Tuning a nanobody against a SpoVT-AbrB protein

The target is a SpoVT-AbrB domain-containing protein from Bacillaceae. Its site combines a strand, a partly hydrophobic helix and neighbouring polar loops.

Target sequence: MWEKYKCKDFSKTGNVTLPNQWRKQFGLVPGRQAEICYDEEAIVIKKPEQNSTNNKRYISEKGAIHIPKEIRDISGIQPHQEFCLFVDEQDKCFILKVV

Starting binder, a 118-residue nanobody: QVKLEESGGGLVQAGGSLRLSCAASGRTYSILAMGWFRQTPGKERELVAAINLRRGKTHYADSVKGRFTISRDNAKSTVYLQMNSLKPEDTAVYYCAALVAGASSPYWGPGTQVTVSS

Predicted starting complex, target first:
């Protein structure tokens, strides 16, 4: 079950700042990698699974990650488009969904 | 695993039309979205059109809006790109792409050449 955290416009660079409140709990702290994939018409950001071939991105010192362009393109996410960030504490992931 | 096969490419005069087809096979029940990308030599691959297979929602690159239409077949797992009012600038290799649940990168077809002569 997803709980809405915040909605905002998507940046031109594809960078998304992760809410600080859950980073340690999810293993998604600066300097670590996050796994990014598309699932159920949302972009899911989670701790990488062992042996995964999915895209992995380093989390910046400010807690931001880059969403790959091909995922944004197929999903219809454009610069300045509004999206909502959700938190799934059960599955320990962040979810981006276009509103 | 998903396999994509494009068809319908070829040579056409400016102002003409082509219809591309992309048939998906394999674990097609897990495909969430499909789209068309194109690439010219020396440039990055660019989105042309994409469609959400469950809701049917479409989106297009600005350069093709009003001229190209993406659609899906009711028999499912096949998408089409109707290309009207073709211009020499549309000349490219067109690739079909499918975004599968749980994957972070698309599956790609081998591509089909579209050449628009002036």
């Amino acid at each position: 079950m997803w709980e809405k955290y915040k909605c905002k416009d998507f940046s031109k660079t594809g960078n998304v700042t992760l809410p600080n409140q859950w980073r340690k709990q999810f293993g998604l702290v600066p300097g670590r990698q996050a796994e990014i994939c598309y699932d159920e018409e949302a972009i899911v950001i989670k701790k990488p699974e062992q042996n995964s071939t999915n895209n992995k991105r380093y989390i910046s010192e400010k807690g931001a990650i880059h969403i790959p362009k091909e995922i944004r393109d197929i999903s219809g996410i454009q610069p300045h488009q509004e999206f909502c960030l959700f938190v799934d504490e059960q599955d320990k992931c962040f979810i981006l969904k276009v509103v | 695993q998903v396999k994509l096969e494009e068809s319908g490419g070829g040579l056409v005069q400016a102002g003409g039309s082509l219809r591309l087809s992309c048939a998906a096979s394999g674990r097609t029940y897990s495909i969430l979205a499909m789209g068309w990308f194109r690439q010219t030599p020396g440039k990055e691959r660019e989105l042309v059109a994409a469609i959400n297979l469950r809701r049917g929602k479409t989106h297009y690159a600005d350069s093709v809006k009003g001229r190209f239409t993406i659609s899906r077949d009711n028999a499912k797992s096949t998408v089409y790109l109707q290309m009207n009012s073709l211009k020499p600038e549309d000349t490219a290799v067109y690739y079909c792409a499918a975004l599968v649940a749980g994957a972070s990168s698309p599956y790609w077809g081998p591509g089909t050449q579209v050449t628009v002569s002036s």

All structures and binding outcomes here are computed, not measured. Numbering runs sequentially along each chain. Each round mutates the parent, the best binder so far.

Round 1 changes R to L at position 55 and A to R at position 101. In the binder's CDR2 loop, R55 forms a salt bridge with target E41; in CDR3, A101 grazes target Y38 and D39. Is binding affected?

Result: Not appreciably in the prediction, so the parent stays. The bridge at 55 disappears while R101 bridges to target D39 and E40, possibly an even trade.

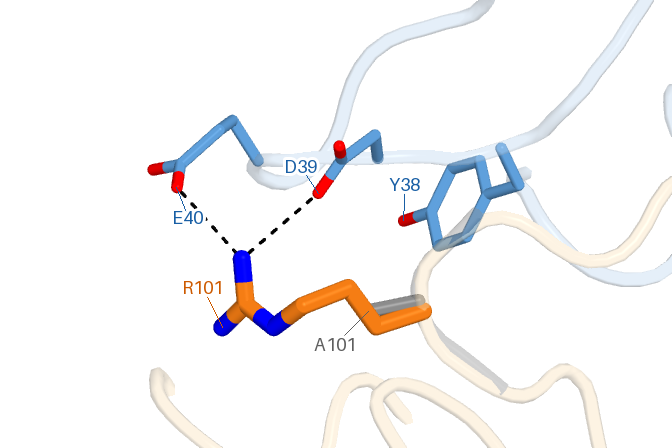
A to R at position 101 beside target Y38, D39 and E40, with the old side chain gray, the new orange and the target blue. Here and below, any dashes link polar atoms that lie close in one sampled model; the description keeps to bonds found in a majority of the models.

Round 2 changes A to I at position 101, G to E at 102 and A to T at 103. The last two positions hydrogen-bond to target Y38, backbone to backbone. Help, hindrance or neither?

Result: A predicted hindrance. No reliable pose emerges, though losing glycine's flexibility may disturb the backbone pairing.

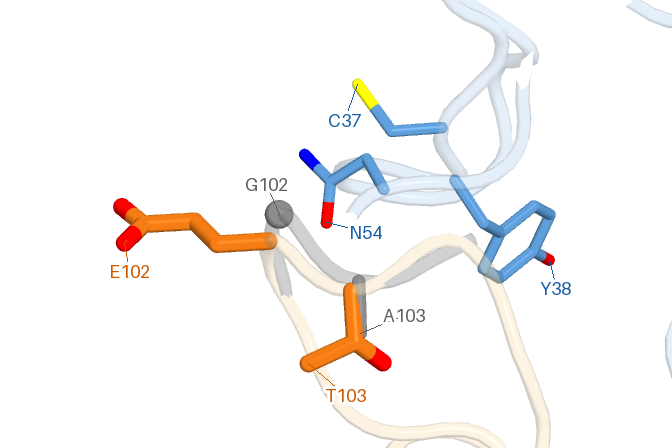
G to E at position 102 and A to T at 103, with target C37, Y38 and N54.

Round 3 changes A to Y at position 97, A to W at 103 and S to R at 105. Of these CDR3 residues, A97 brushes target I74, A103 pairs with target Y38, and S105 skims target N55 and E70. What is the consequence?

Result: A steep predicted decline. There is no trustworthy pose; three bulky replacements may simply overcrowd the loop.

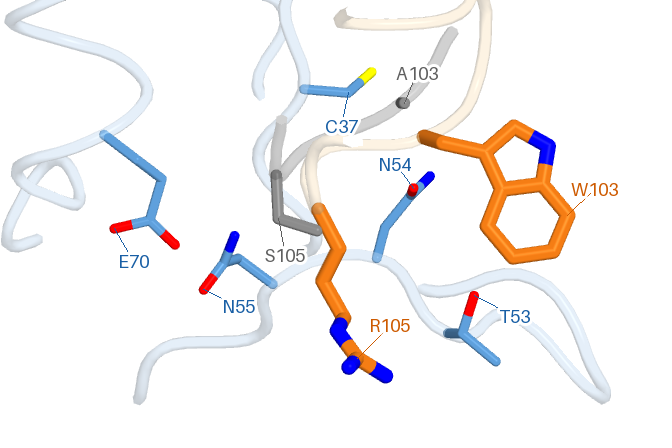
A to W at position 103 and S to R at 105, with target C37, T53, N54, N55 and E70.

Round 4 changes S to N at position 105 and P to L at 106. The serine makes only glancing contact, and the proline rests on target E70. Does binding survive?

Result: Yes, and it is predicted to improve, making this the parent. N105 hydrogen-bonds to target N55, while L106 covers target E70, I71 and I74. Either the added bond or the broader hydrophobic contact could be responsible.

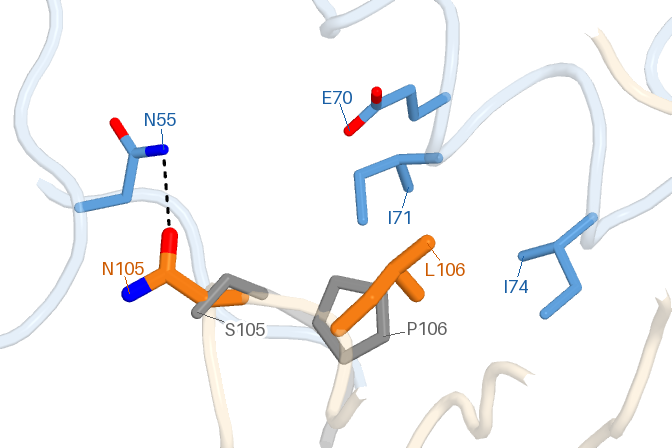
S to N at position 105 and P to L at 106, with target N55, E70, I71 and I74.

Round 5 changes A to Q at position 103, where alanine now only grazes target C37 and Y38. What happens to affinity?

Result: Predicted affinity holds steady, and the parent stays. Q103 restores the backbone bond to target Y38 without evident benefit.

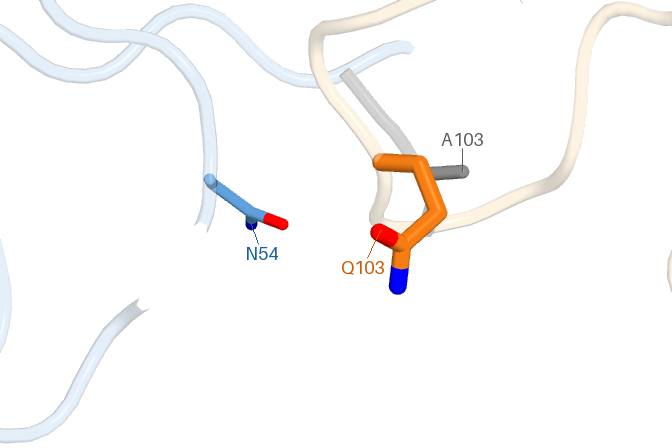
A to Q at position 103, with target N54.

Round 6 changes A to V at position 97, A to G at 98 and N to Q at 105. Both alanines brush target I74, and the asparagine bonds to target N55. Does this do anything?

Result: Yes, modelled binding weakens. V97 settles against target I74, but Q105 finds no stable partner, and binder L32 and F37 lose contact with target D39 and I74, respectively. No single mutation can be blamed.

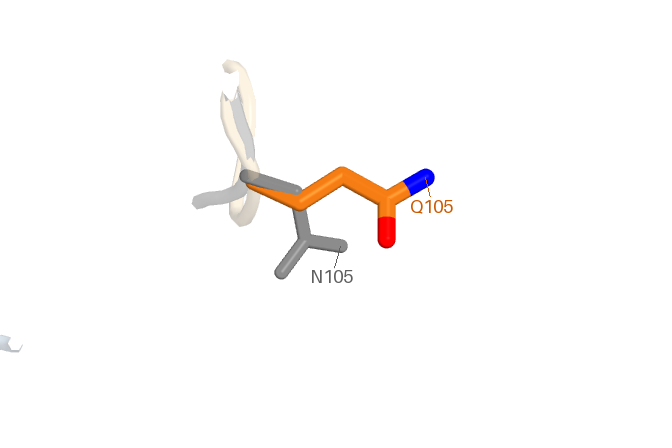
N to Q at position 105, with the old binder overlaid on the new pose.

Round 7 changes only R to L at position 55, replacing the arginine paired with target E41. Does that affect binding?

Result: It doesn't appear to in the model, so the parent stays. Leucine hardly reaches target E41, suggesting this salt bridge is dispensable.

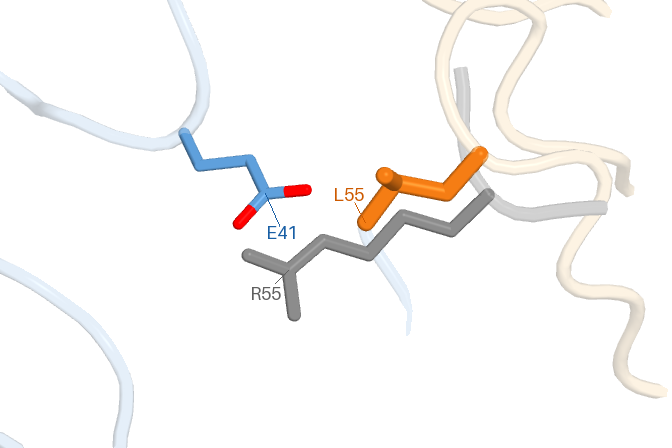
R to L at position 55, with target E41.

Round 8 changes R to N at position 54, where the CDR2 arginine forms a salt bridge with target E40. What is the verdict?

Result: Neither help nor hindrance is predicted, and the mutation is dropped. Asparagine touches and hydrogen-bonds to target E40, perhaps compensating for the bridge.

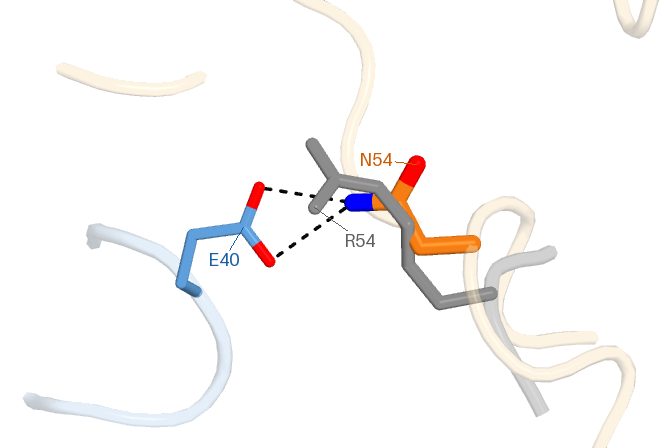
R to N at position 54, with target E40.

Round 9 changes M to T at position 34 and H to Y at 59. In CDR1, M34 skims target I74; in CDR2, H59 bonds to the backbone of target D73 and G76. What is the effect?

Result: Essentially none is predicted, and the parent stays. T34 remains peripheral, while Y59 leans on target S75 and G76. That packing, with new CDR3 contacts to target I36 and Y38, may offset the lost histidine bonds.

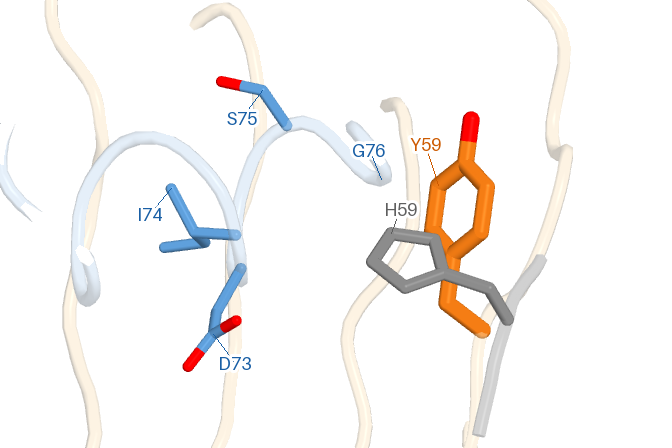
H to Y at position 59, with target D73 through G76.

Round 10 changes A to R at position 103, still in light contact with target C37 and Y38. Is binding left intact?

Result: Yes, and the prediction improves, giving a new parent. R103 only brushes target I36, C37, Y38 and N54, so the contacts do not explain the gain.

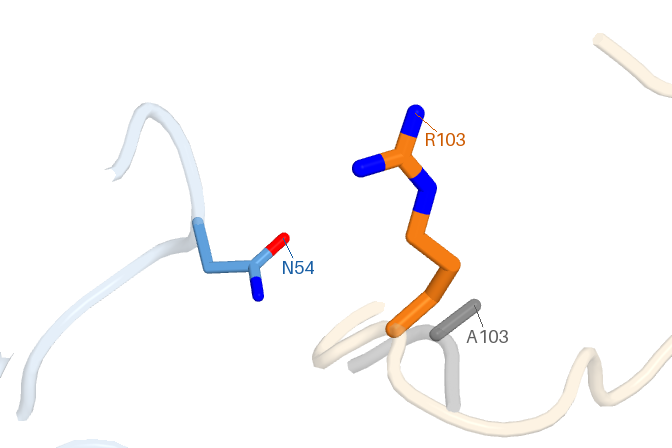
A to R at position 103, with target N54.

Round 11 changes A to H at position 33, R to L at 55 and N to Q at 105. In CDR1, A33 grazes target I74; R55 bridges to target E40 and E41, and N105 bonds to target N55. How does affinity respond?

Result: Predicted affinity rises, and all three mutations enter the parent. H33 nestles against target I74 and S75, while Q105 bonds to the backbone of target T53 and N55. L55 gives up its position's bridges, but binder R54 gains one to target E41, and R103 pairs with target Y38. H33 and Q105 are plausible contributors, although Q105's lack of a partner in round 6 suggests that context matters.

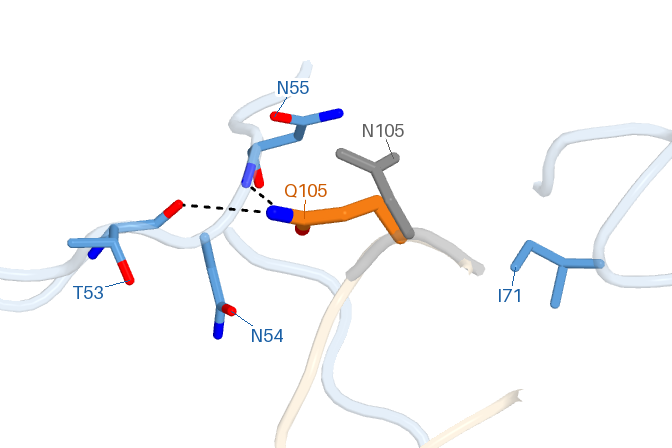
N to Q at position 105, with target T53, N54, N55 and I71.

Round 12 changes S to V at position 104, a CDR3 serine hydrogen-bonded to target N54 and N55. Does it matter?

Result: Yes, predicted binding weakens sharply. Valine contacts target I36, N55 and I71, but the serine's bonds vanish. Binder R103 also loses its bonds to target Y38 and N54, and binder R54 its bridge to target E41. The small hydroxyl side chain probably anchors the loop in a way that hydrophobic contact cannot.

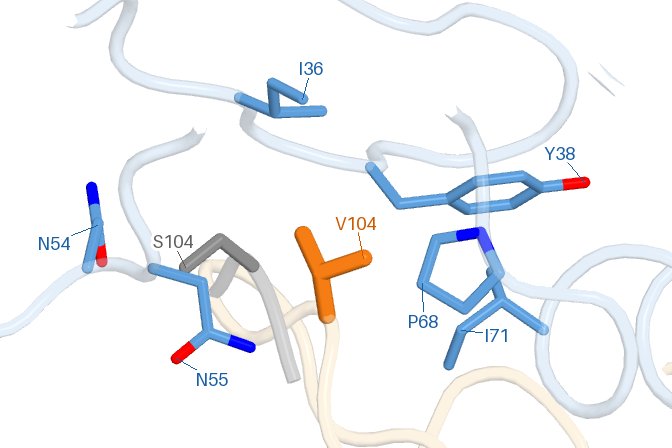
S to V at position 104, with target I36, Y38, N54, N55 and I71.

Round 13 changes V to T at position 100, a CDR3 residue scarcely touching target Y38. Is binding affected?

Result: It seems so: modelled binding weakens. Threonine makes equally little contact, but R103 loses its bonds to target T53 and N54, and target E41 trades binder R54 for binder N52. Valine may help hold the loop's shape.

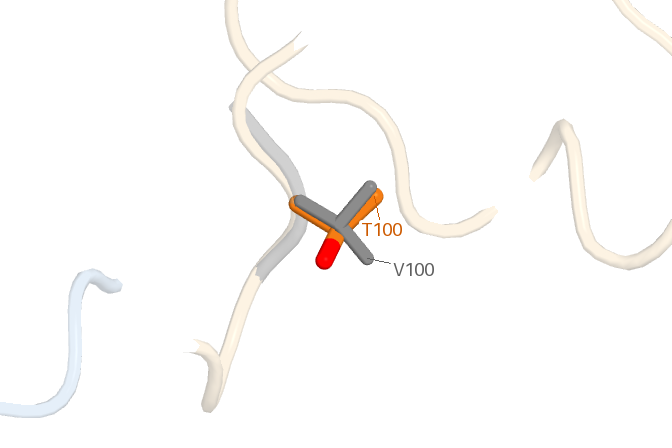
V to T at position 100.

Round 14 changes M to A at position 34, on the fringe of target I74. Does it help or hinder?

Result: Neither, by prediction, so the parent stays. Alanine is just as marginal, suggesting, with round 9, that this side chain contributes little to the interface.

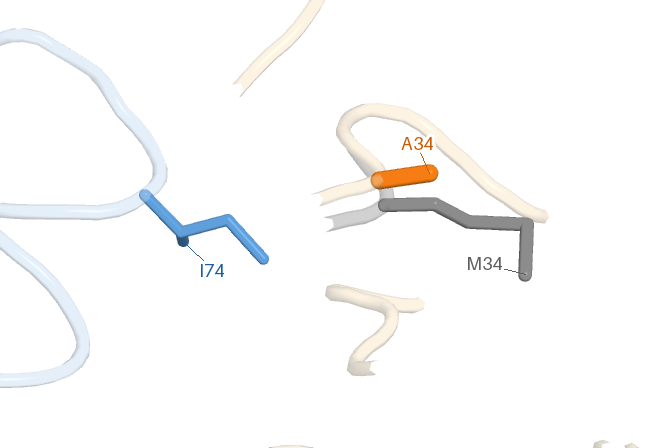
M to A at position 34, with target I74.

Round 15 changes A to Y at position 101, which lightly touches target Y38 and D39. What follows for binding?

Result: A large predicted decline. Tyrosine presses on target D39, while binder R103 and S104 lose bonds to target N54, and Q105 to target T53. The ring probably shifts CDR3 out of its hydrogen-bond network.

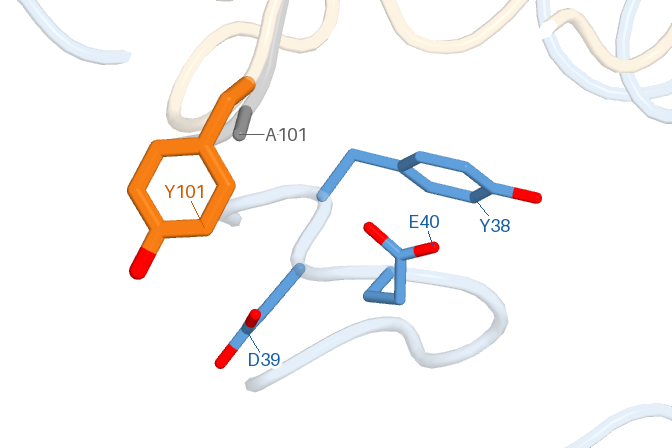
A to Y at position 101, with target Y38, D39 and E40.

Round 16 changes L to V at position 53 and Q to N at 105. The CDR2 leucine has no lasting target contact; the glutamine bonds to the backbone of target T53 and N55. Does binding hold up?

Result: No, it is predicted to suffer. V53 stays unengaged, and N105 bonds only to target N55. The shorter amide may lack reach, though an indirect effect from V53 cannot be excluded.

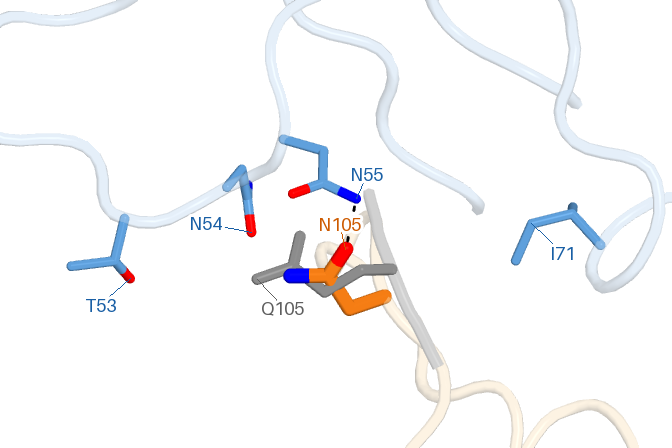
Q to N at position 105, with target T53, N54, N55 and I71.

Round 17 changes L to R at position 32 and A to K at 101. The CDR1 leucine lies against target D39 and E40, and the alanine grazes target Y38 and D39. What does this do to affinity?

Result: It lowers predicted affinity. R32 rests on target Y38, and K101 forms a salt bridge with target D39. Losing leucine's packing may outweigh that bridge, but neither mutation is tested alone.

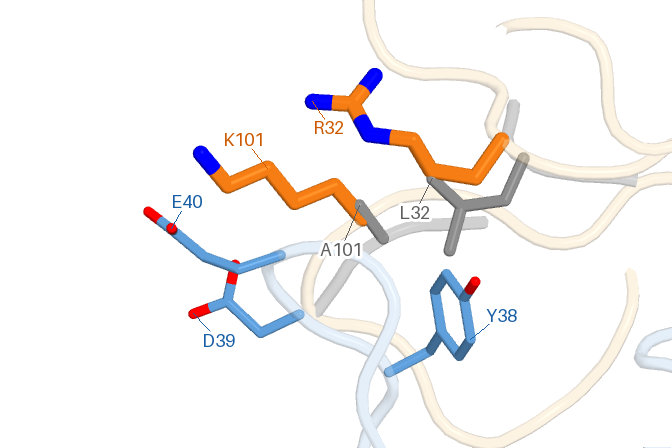
L to R at position 32 and A to K at 101, with target Y38, D39 and E40.

The best design comes from round 11 and is predicted to be far better than the start, with a moderately confident interface. It carries H33, L55, R103, Q105 and L106.

Final sequence: QVKLEESGGGLVQAGGSLRLSCAASGRTYSILHMGWFRQTPGKERELVAAINLRLGKTHYADSVKGRFTISRDNAKSTVYLQMNSLKPEDTAVYYCAALVAGRSQLYWGPGTQVTVSS

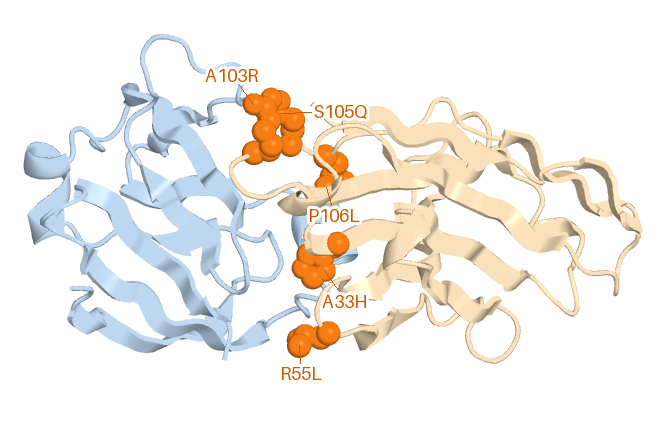
The final complex, with the target pale blue, the binder pale orange and side chains that differ from the start as orange spheres.

The predictions favor a binder whose CDR3 pairs its backbone with target Y38 through G102 and R103, and hydrogen-bonds to the target's T53 to N55 loop. That means arginine at 103, a small hydroxyl at 104 and probably the longer amide at 105. Against the target helix around I74, they favor hydrophobic F37, A50, L99 and L106 alongside H33, though none is tested alone. Binder L32 and R54 meet the acidic stretch from target D39 to E41, while positions 34, 54 and 55 tolerate the substitutions tried.

The predictions discourage valine at 104, threonine at 100, a large ring at 101 and several bulky CDR3 additions at once. Adding salt bridges from position 101 brings no net gain in the combinations tried; preserving CDR3's hydrogen bonds appears to matter more.